# Reviewing a minibinder against a DUF1499 protein

The target is a DUF1499 domain-containing protein from Verrucomicrobiae, and the sequence used may be just one domain of it.

Target sequence: MMDLSQCPSSPNCVSSQTRSAWQSIPPIAFDGCPERAWKQWCQLIETHPLVIQLVQEERNLHAVFRTRWFRFRDDLHSLLCEEEGVIHVRSASRLGYWDMNANRRRVEDLRHQFQSAPST

The site has two main parts. One runs from target Arg66 to Asp74, with aromatic Trp69, Phe70 and Phe72 set among arginines. The other runs from Ser93 through a loop containing Leu95, Trp98 and Met100 to a helix bearing Arg105.

The binder has 72 residues and meets this site with two helices.

Starting sequence: QRRRIRREEEEEEETEEELREARANYEEHKDEFPYFMSALASGEEGEAGADALDFLSEFLKKQFMFQQLMNQ

In silico complex, binder last:
Amino acid sequence: MMDLSQCPSSPNCVSSQTRSAWQSIPPIAFDGCPERAWKQWCQLIETHPLVIQLVQEERNLHAVFRTRWFRFRDDLHSLLCEEEGVIHVRSASRLGYWDMNANRRRVEDLRHQFQSAPST
Amino acid sequence: QRRRIRREEEEEEETEEELREARANYEEHKDEFPYFMSALASGEEGEAGADALDFLSEFLKKQFMFQQLMNQ
Repeated sequence: MMDLSQCPSSPNCVSSQTRSAWQSIPPIAFDGCPERAWKQWCQLIETHPLVIQLVQEERNLHAVFRTRWFRFRDDLHSLLCEEEGVIHVRSASRLGYWDMNANRRRVEDLRHQFQSAPST
Repeated sequence: QRRRIRREEEEEEETEEELREARANYEEHKDEFPYFMSALASGEEGEAGADALDFLSEFLKKQFMFQQLMNQ
């Protein structure tokens, strides 16, 4: 079983694979071919203006986002789960404790962009 | 593995660099704080409201980290 790393107890980490309600987010749902969905997700991340580093693999991805004003780094990890028809995600800040839901807002924006992509 | 060991060392260096960048960027952006606080207080929505939330969260993260360093 492939899992994302667990969030620490701090509120600046959200995950779709956590038991903590405060840190929980829905995974990224997709319909149809998992391989196409994964390619679409990775392309969305690769072209994001704040991404400064990306390592993508067949079923997992690690991206580093650099925040706009003070250039903090946040880590996004994703895991394709074909059996569930979802992409699991974890977004966490490297430094600090409070992020005022910045990581949650980032994932929600990405989900919206992913689900709003034109049909092919 | 060689890749994993190098990556951990790079992440530690990036974390230290991140702290130095945040200190430098505070001086560059501290004068924008009143504008973003005004946008939040007035309840502006859309892009201006989102920018204000993002700026404030980054600003408070920096302030919190400085307080922790001073308590050392």

A structure prediction model supplies all the structures and outcomes here, and none is measured. Each trial makes replacements in the reference, the best design so far, and is compared with it.

## Trial 1: Arg7→Met/Tyr26→Phe/Glu58→Pro

This variant is a poorer predicted binder than the starting design, which remains the reference. It cannot be placed reliably on the target. In the reference, binder Arg7 has no consistent contact and Tyr26 only grazes target Phe70. Binder Glu58, in helix 2, hydrogen bonds to target Thr67 and the backbone of Arg68, Trp69 and Phe70. Proline cannot supply these bonds and tends to disrupt helices, making it the likeliest cause.

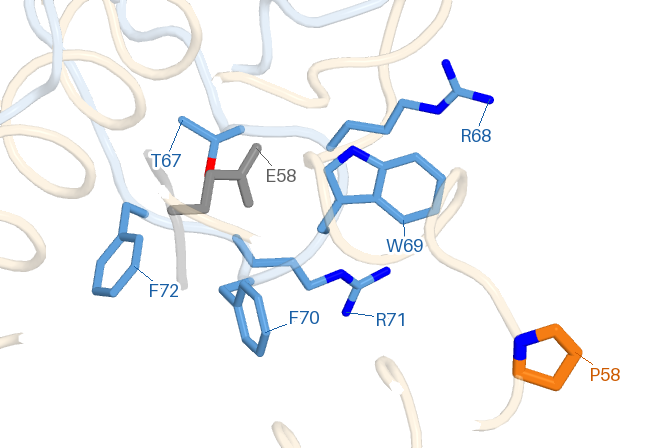
Glu58→Pro beside target Thr67 to Phe72, with the variant laid onto the earlier pose; in close-ups the old side chain is gray, the new one orange and target residues blue. Throughout, dashed lines are the polar contacts of just the one model drawn; a bond that most other predictions lack is treated as absent in the text.

## Trial 2: Ala22→Val/Lys61→Arg/Met65→Phe

These replacements are predicted to be strongly beneficial, and all three enter the reference. Binder Val22, in helix 1, rests on target Phe72 as alanine does. In helix 2, Arg61 keeps lysine's salt bridge to target Asp74 and hydrogen bond to Ser93, while trading contact with Leu95 for Asp99 and Met100. Binder Phe65 lies on target Leu95 and Gly96, whereas methionine touches Phe72 and Leu95.

Elsewhere, binder Glu17 gains a salt bridge to target Arg73, and binder Asp54 loses one to target Arg105. Arginine's broad charged group and an aromatic ring against the loop plausibly improve the fit, but their shares cannot be separated.

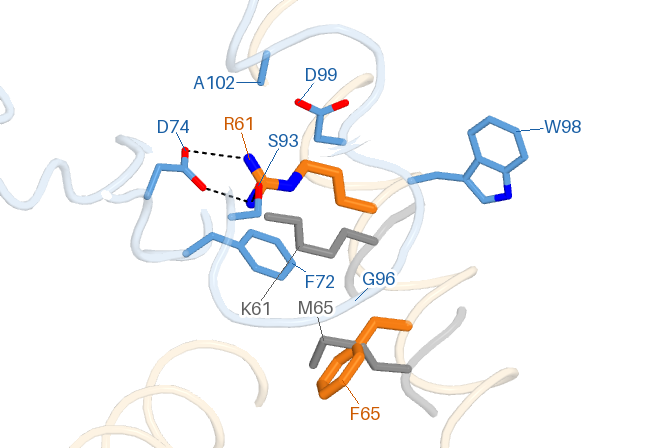
Lys61→Arg and Met65→Phe with target Phe72, Asp74, Ser93, Gly96, Trp98 and Asp99.

## Trial 3: Asn25→His/Leu60→Gln/Phe65→Lys

The variant comes out far behind in the prediction, with no dependable placement. In the reference, binder Asn25 meets target Phe70 and Arg71, Leu60 meets target Met100, and Phe65 covers target Leu95. Making two hydrophobic side chains polar probably undermines the packing along that loop, though histidine may contribute.

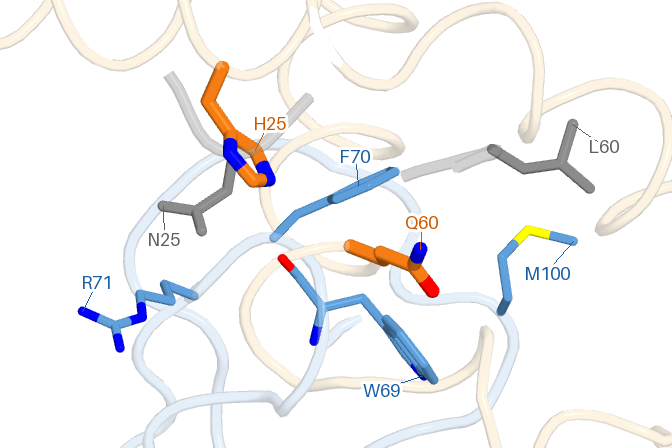
Asn25→His and Leu60→Gln with target Trp69, Phe70, Arg71 and Met100, the variant laid onto the earlier pose.

## Trial 4: Glu21→Lys/Lys62→Leu

This pair is predicted to be strongly deleterious. Binder Glu21, in helix 1, forms a salt bridge with target Arg73, and lysine puts a positive charge there instead. Binder Glu17 also loses its bridge to that arginine, although Glu18 gains one. Binder Leu62 keeps lysine's contacts with target Phe70 and Phe72, so charge repulsion is the more apparent explanation.

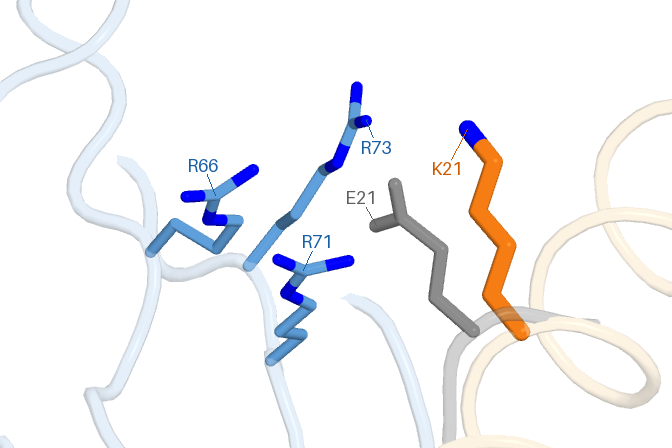
Glu21→Lys with target Arg66, Arg71 and Arg73.

## Trial 5: Asn25→Val/Phe36→Trp/Glu58→Tyr

The result is a much poorer predicted binder, whose position on the target is uncertain. All three original side chains touch the loop around target Trp69 and Phe70. Tyrosine is bulky and lacks the carboxylate with which binder Glu58 holds that loop's backbone. This probably matters, but so might the larger ring at 36 or valine's poor fit to a helix.

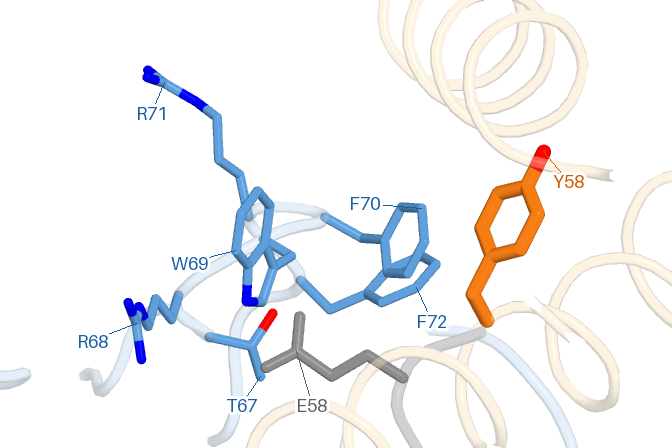
Glu58→Tyr with target Thr67 to Phe72.

## Trial 6: Tyr26→Pro/Arg61→Tyr

The prediction puts this variant far behind. Binder Tyr61 hydrogen bonds to target Asn12, Ser93 and the Leu95 backbone, but cannot replace arginine's salt bridge to Asp74. Binder Pro26 gives up tyrosine's contact with target Phe70, and neighboring Asn25 loses its packing too. The missing charge pair and a disturbed helix 1 are both plausible causes.

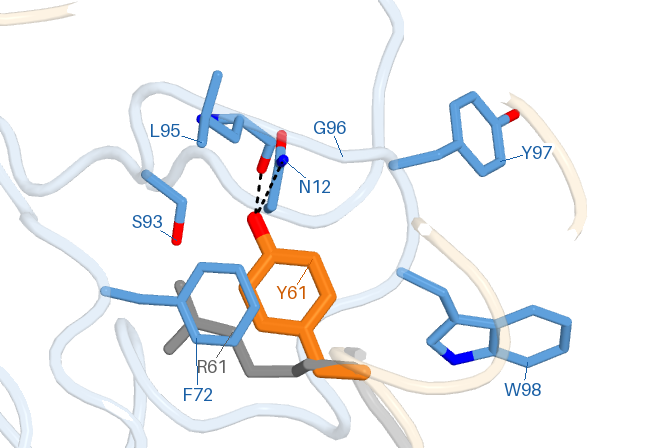
Arg61→Tyr with target Asn12, Phe72, Ser93 and Leu95 to Trp98.

## Trial 7: Glu18→Val/Asp54→Met

Together these are predicted to be highly deleterious. Binder Glu18, in helix 1, lies against target Phe72, Arg73 and Leu95 and hydrogen bonds to the Arg73 backbone. Valine loses that bond and the Phe72 contact. Binder position 54 only brushes target Trp69 with either side chain, so the shorter, nonpolar residue at 18 looks more responsible.

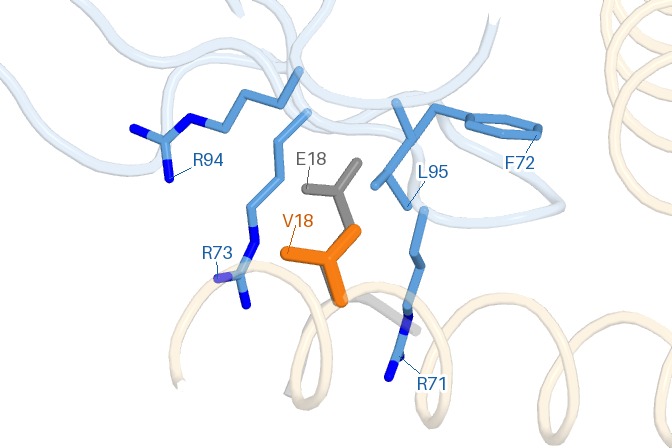
Glu18→Val with target Arg71, Phe72, Arg73, Arg94 and Leu95.

## Trial 8: Phe36→Asp/Phe59→Trp/Phe64→Tyr

This combination falls far behind in the prediction and yields no trustworthy complex. In the reference, binder Phe36 contacts target Trp69, Phe59 contacts target Phe70, and Phe64 contacts target Trp98 and Met100. Aspartate puts charge into a nonpolar contact, while the other replacements add bulk or a hydroxyl. Any of these could spoil the fit.

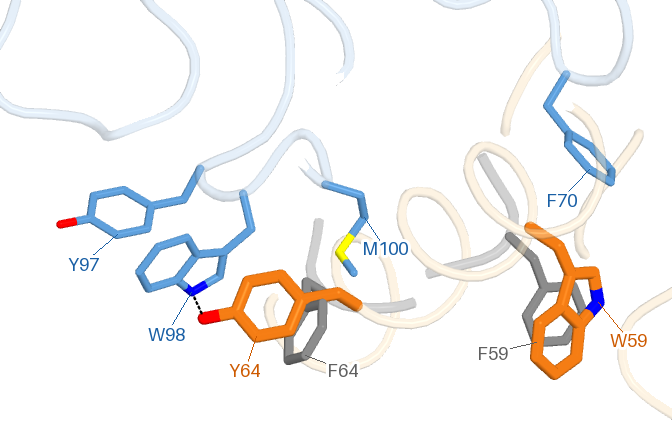
Phe64→Tyr and Phe59→Trp with target Phe70, Tyr97, Trp98 and Met100.

## Trial 9: Leu19→Phe/Glu21→Tyr/Leu60→Met

Predicted binding is much poorer. Binder Tyr21 hydrogen bonds to target Arg71, but the salt bridges from binder positions 17 and 21 to target Arg73 disappear. Binder Phe19 has less contact with target Leu95 than leucine does, while Met60 retains target Met100. New contacts from the binder's N-terminus do not compensate. Losing the acid at 21 again seems costly, even without a charge reversal.

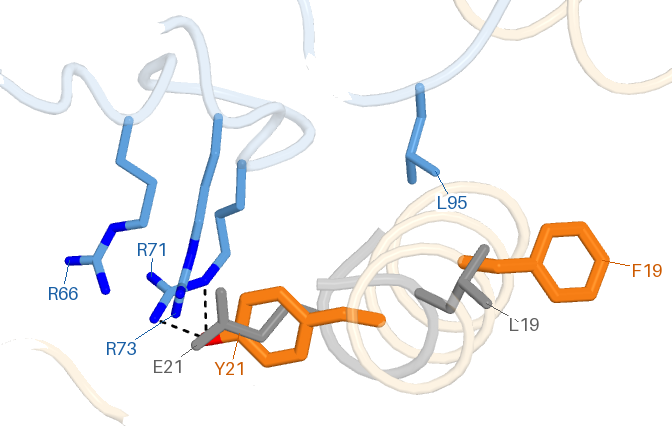
Glu21→Tyr and Leu19→Phe with target Arg66, Arg71, Arg73 and Leu95.

## Trial 10: Glu14→Gln/Glu32→Gln/Glu58→Ala

These three come out far behind in the prediction. Binder Ala58 still touches target Trp69 and Phe70, but all of glutamate's hydrogen bonds are gone. Binder Gln14 stays against target Arg94 without the salt bridge, and position 32 remains peripheral. Alanine is small and suits a helix, so the result points to lost polar contacts, at 58 and possibly 14.

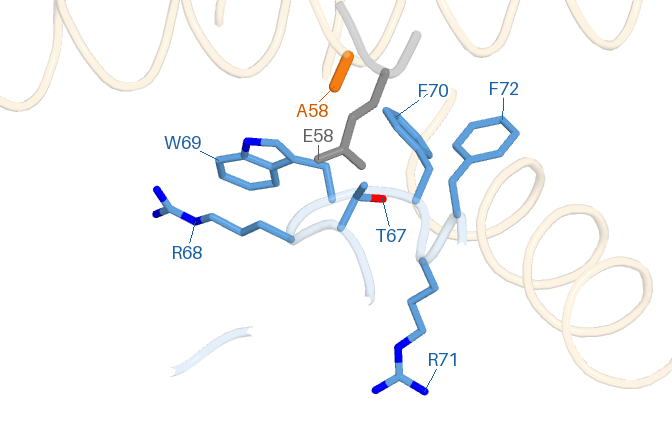
Glu58→Ala with target Thr67 to Phe72.

## Trial 11: Tyr26→Trp/Phe64→Glu

The pair is predicted to be deleterious. Binder Trp26 keeps the contact with target Phe70. Binder Glu64 touches and hydrogen bonds to target Trp98, but loses phenylalanine's contact with Met100. The new bond may be inadequate payment for removing a ring from this hydrophobic patch.

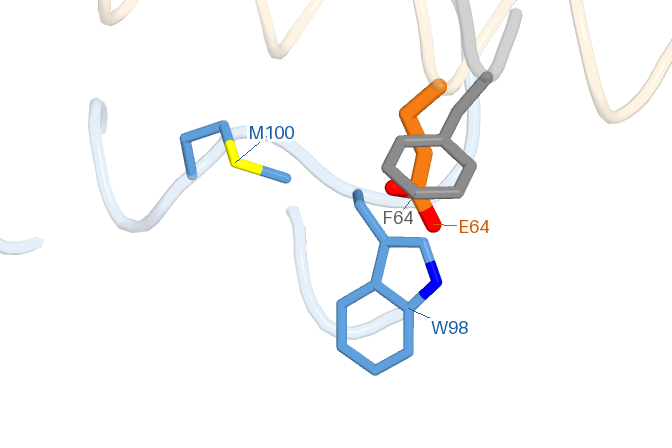
Phe64→Glu with target Trp98 and Met100.

## Trial 12: Asn25→Leu/Arg61→Ala

This variant is a far poorer predicted binder. It shifts on the target, and binder Ala61 keeps contact with target Asp99 and Met100 but loses Phe72, the Asp74 salt bridge and the Ser93 hydrogen bond. Binder Leu25 has the same partners as asparagine. As with tyrosine at 61, the missing long, positive side chain is a likely cause.

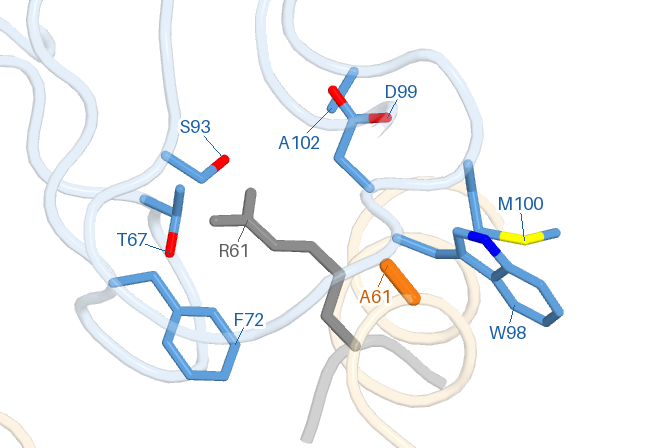
Arg61→Ala with target Thr67, Phe72, Ser93, Trp98, Asp99, Met100 and Ala102.

## Trial 13: Glu21→Arg/Ser57→Phe

The modelled effect is strongly deleterious. Binder Arg21 sits close to target Arg71 and Arg73, and binder Glu17 and Glu18 lose their bonds to the latter. Binder Phe57 exchanges serine's hydrogen bond to target Arg105 for packing against it and Met100. The resemblance to lysine at 21 suggests repulsion again.

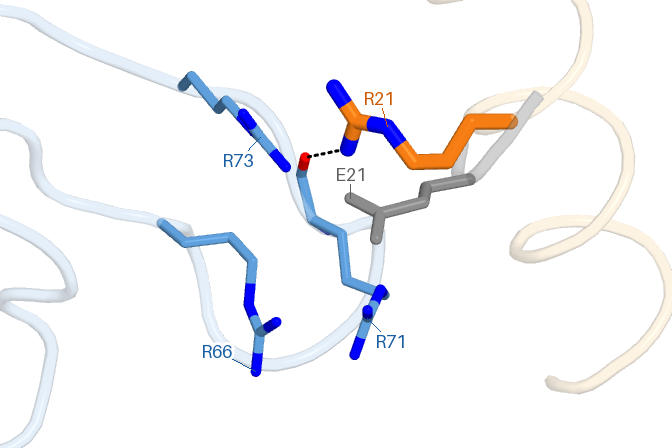
Glu21→Arg with target Arg66, Arg71 and Arg73.

## Trial 14: Lys62→Ala/Gln68→Glu

This pair is predicted to be beneficial, and both replacements join the reference. Binder Ala62 touches target Phe70 and Phe72 just as lysine does, and binder His29 gains contact with target Phe70. Binder position 68 stays at the margin, near target Gly96 and Tyr97. The contacts do little to explain the gain, though a less positive binder may suit this arginine-rich site.

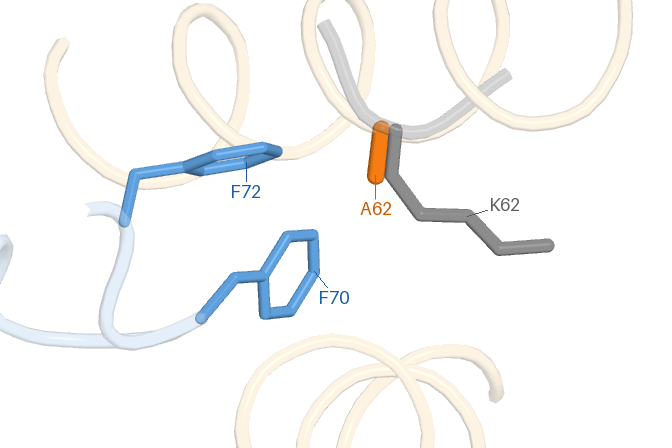
Lys62→Ala with target Phe70 and Phe72.

## Trial 15: Thr15→Arg/Phe36→His

These replacements are predicted to be about neutral and are not carried forward. Binder position 15 only skims target Leu95 either way. Binder His36 has less contact with target Trp69 than phenylalanine does, while binder Asp51 and Asp54 pick up contacts with that ring. Phenylalanine at 36 therefore appears dispensable, at least in this pairing.

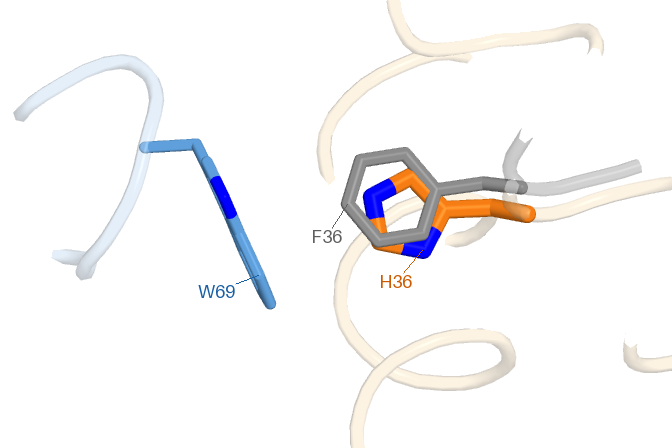
Phe36→His with target Trp69.

## Trial 16: Glu18→Lys/Tyr26→Phe

The variant lands far behind in the prediction. Binder Lys18 hydrogen bonds to the backbone of target Arg71 instead of Arg73. Binder Glu14 loses its salt bridge to target Arg94, and binder Glu17 and Glu21 lose theirs to target Arg73. Binder Phe26 retains target Phe70, so the positive charge within helix 1's acidic face is the likelier problem.

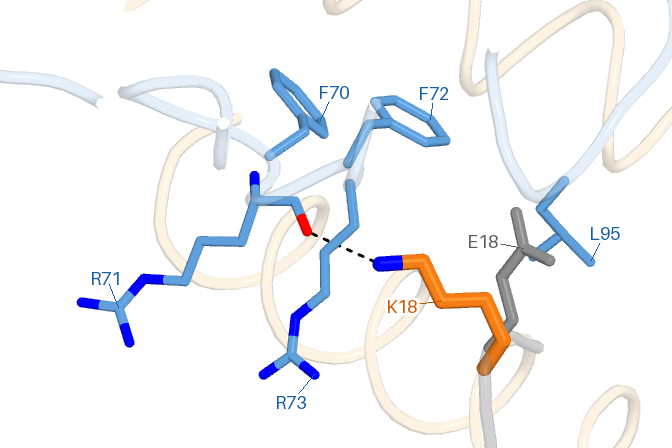
Glu18→Lys with target Phe70 to Arg73 and Leu95, the old binder laid onto the new pose.

## The final design

The best design comes from trial 14 and carries Ala22→Val/Lys61→Arg/Lys62→Ala/Met65→Phe/Gln68→Glu. It is a far better predicted binder than the start, and its interface is modelled with confidence.

Final sequence: QRRRIRREEEEEEETEEELREVRANYEEHKDEFPYFMSALASGEEGEAGADALDFLSEFLRAQFFFQELMNQ

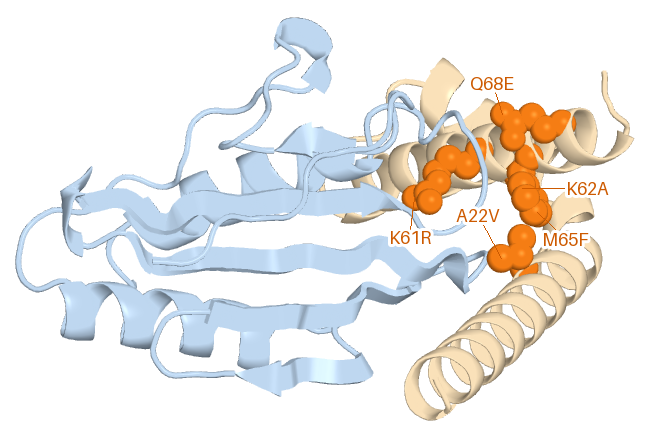
The final complex, with the target pale blue, the binder pale orange and side chains that differ from the start as orange spheres.

## What this target wants

Because every trial combines replacements, preferences at single positions are inferences. The predictions favor two polar anchors on binder helix 2: glutamate at 58 to hydrogen bond with target Thr67 and the following loop's backbone, and arginine at 61 to reach target Asp74 and Ser93. On helix 1 they favor glutamates at 14, 17, 18 and 21, facing target Arg71, Arg73 and Arg94.

Around these, the favored design uses hydrophobic packing. Binder Val22, Tyr26, Phe55, Phe59 and Ala62 meet the target's Trp69, Phe70 and Phe72 cluster, while binder Leu60, Phe64 and Phe65 cover the loop from target Leu95 to Met100. Binder Asn25 is worth keeping, although its role is untested alone, and positions 15 and 36 show some latitude.

The predictions disfavor losing the acid at binder 18, 21 or 58, losing the positive charge at 61, putting proline in either helix, and making 60, 64 or 65 polar. Lysine or arginine should be kept out of binder positions 18 and 21, where they face the target's arginines.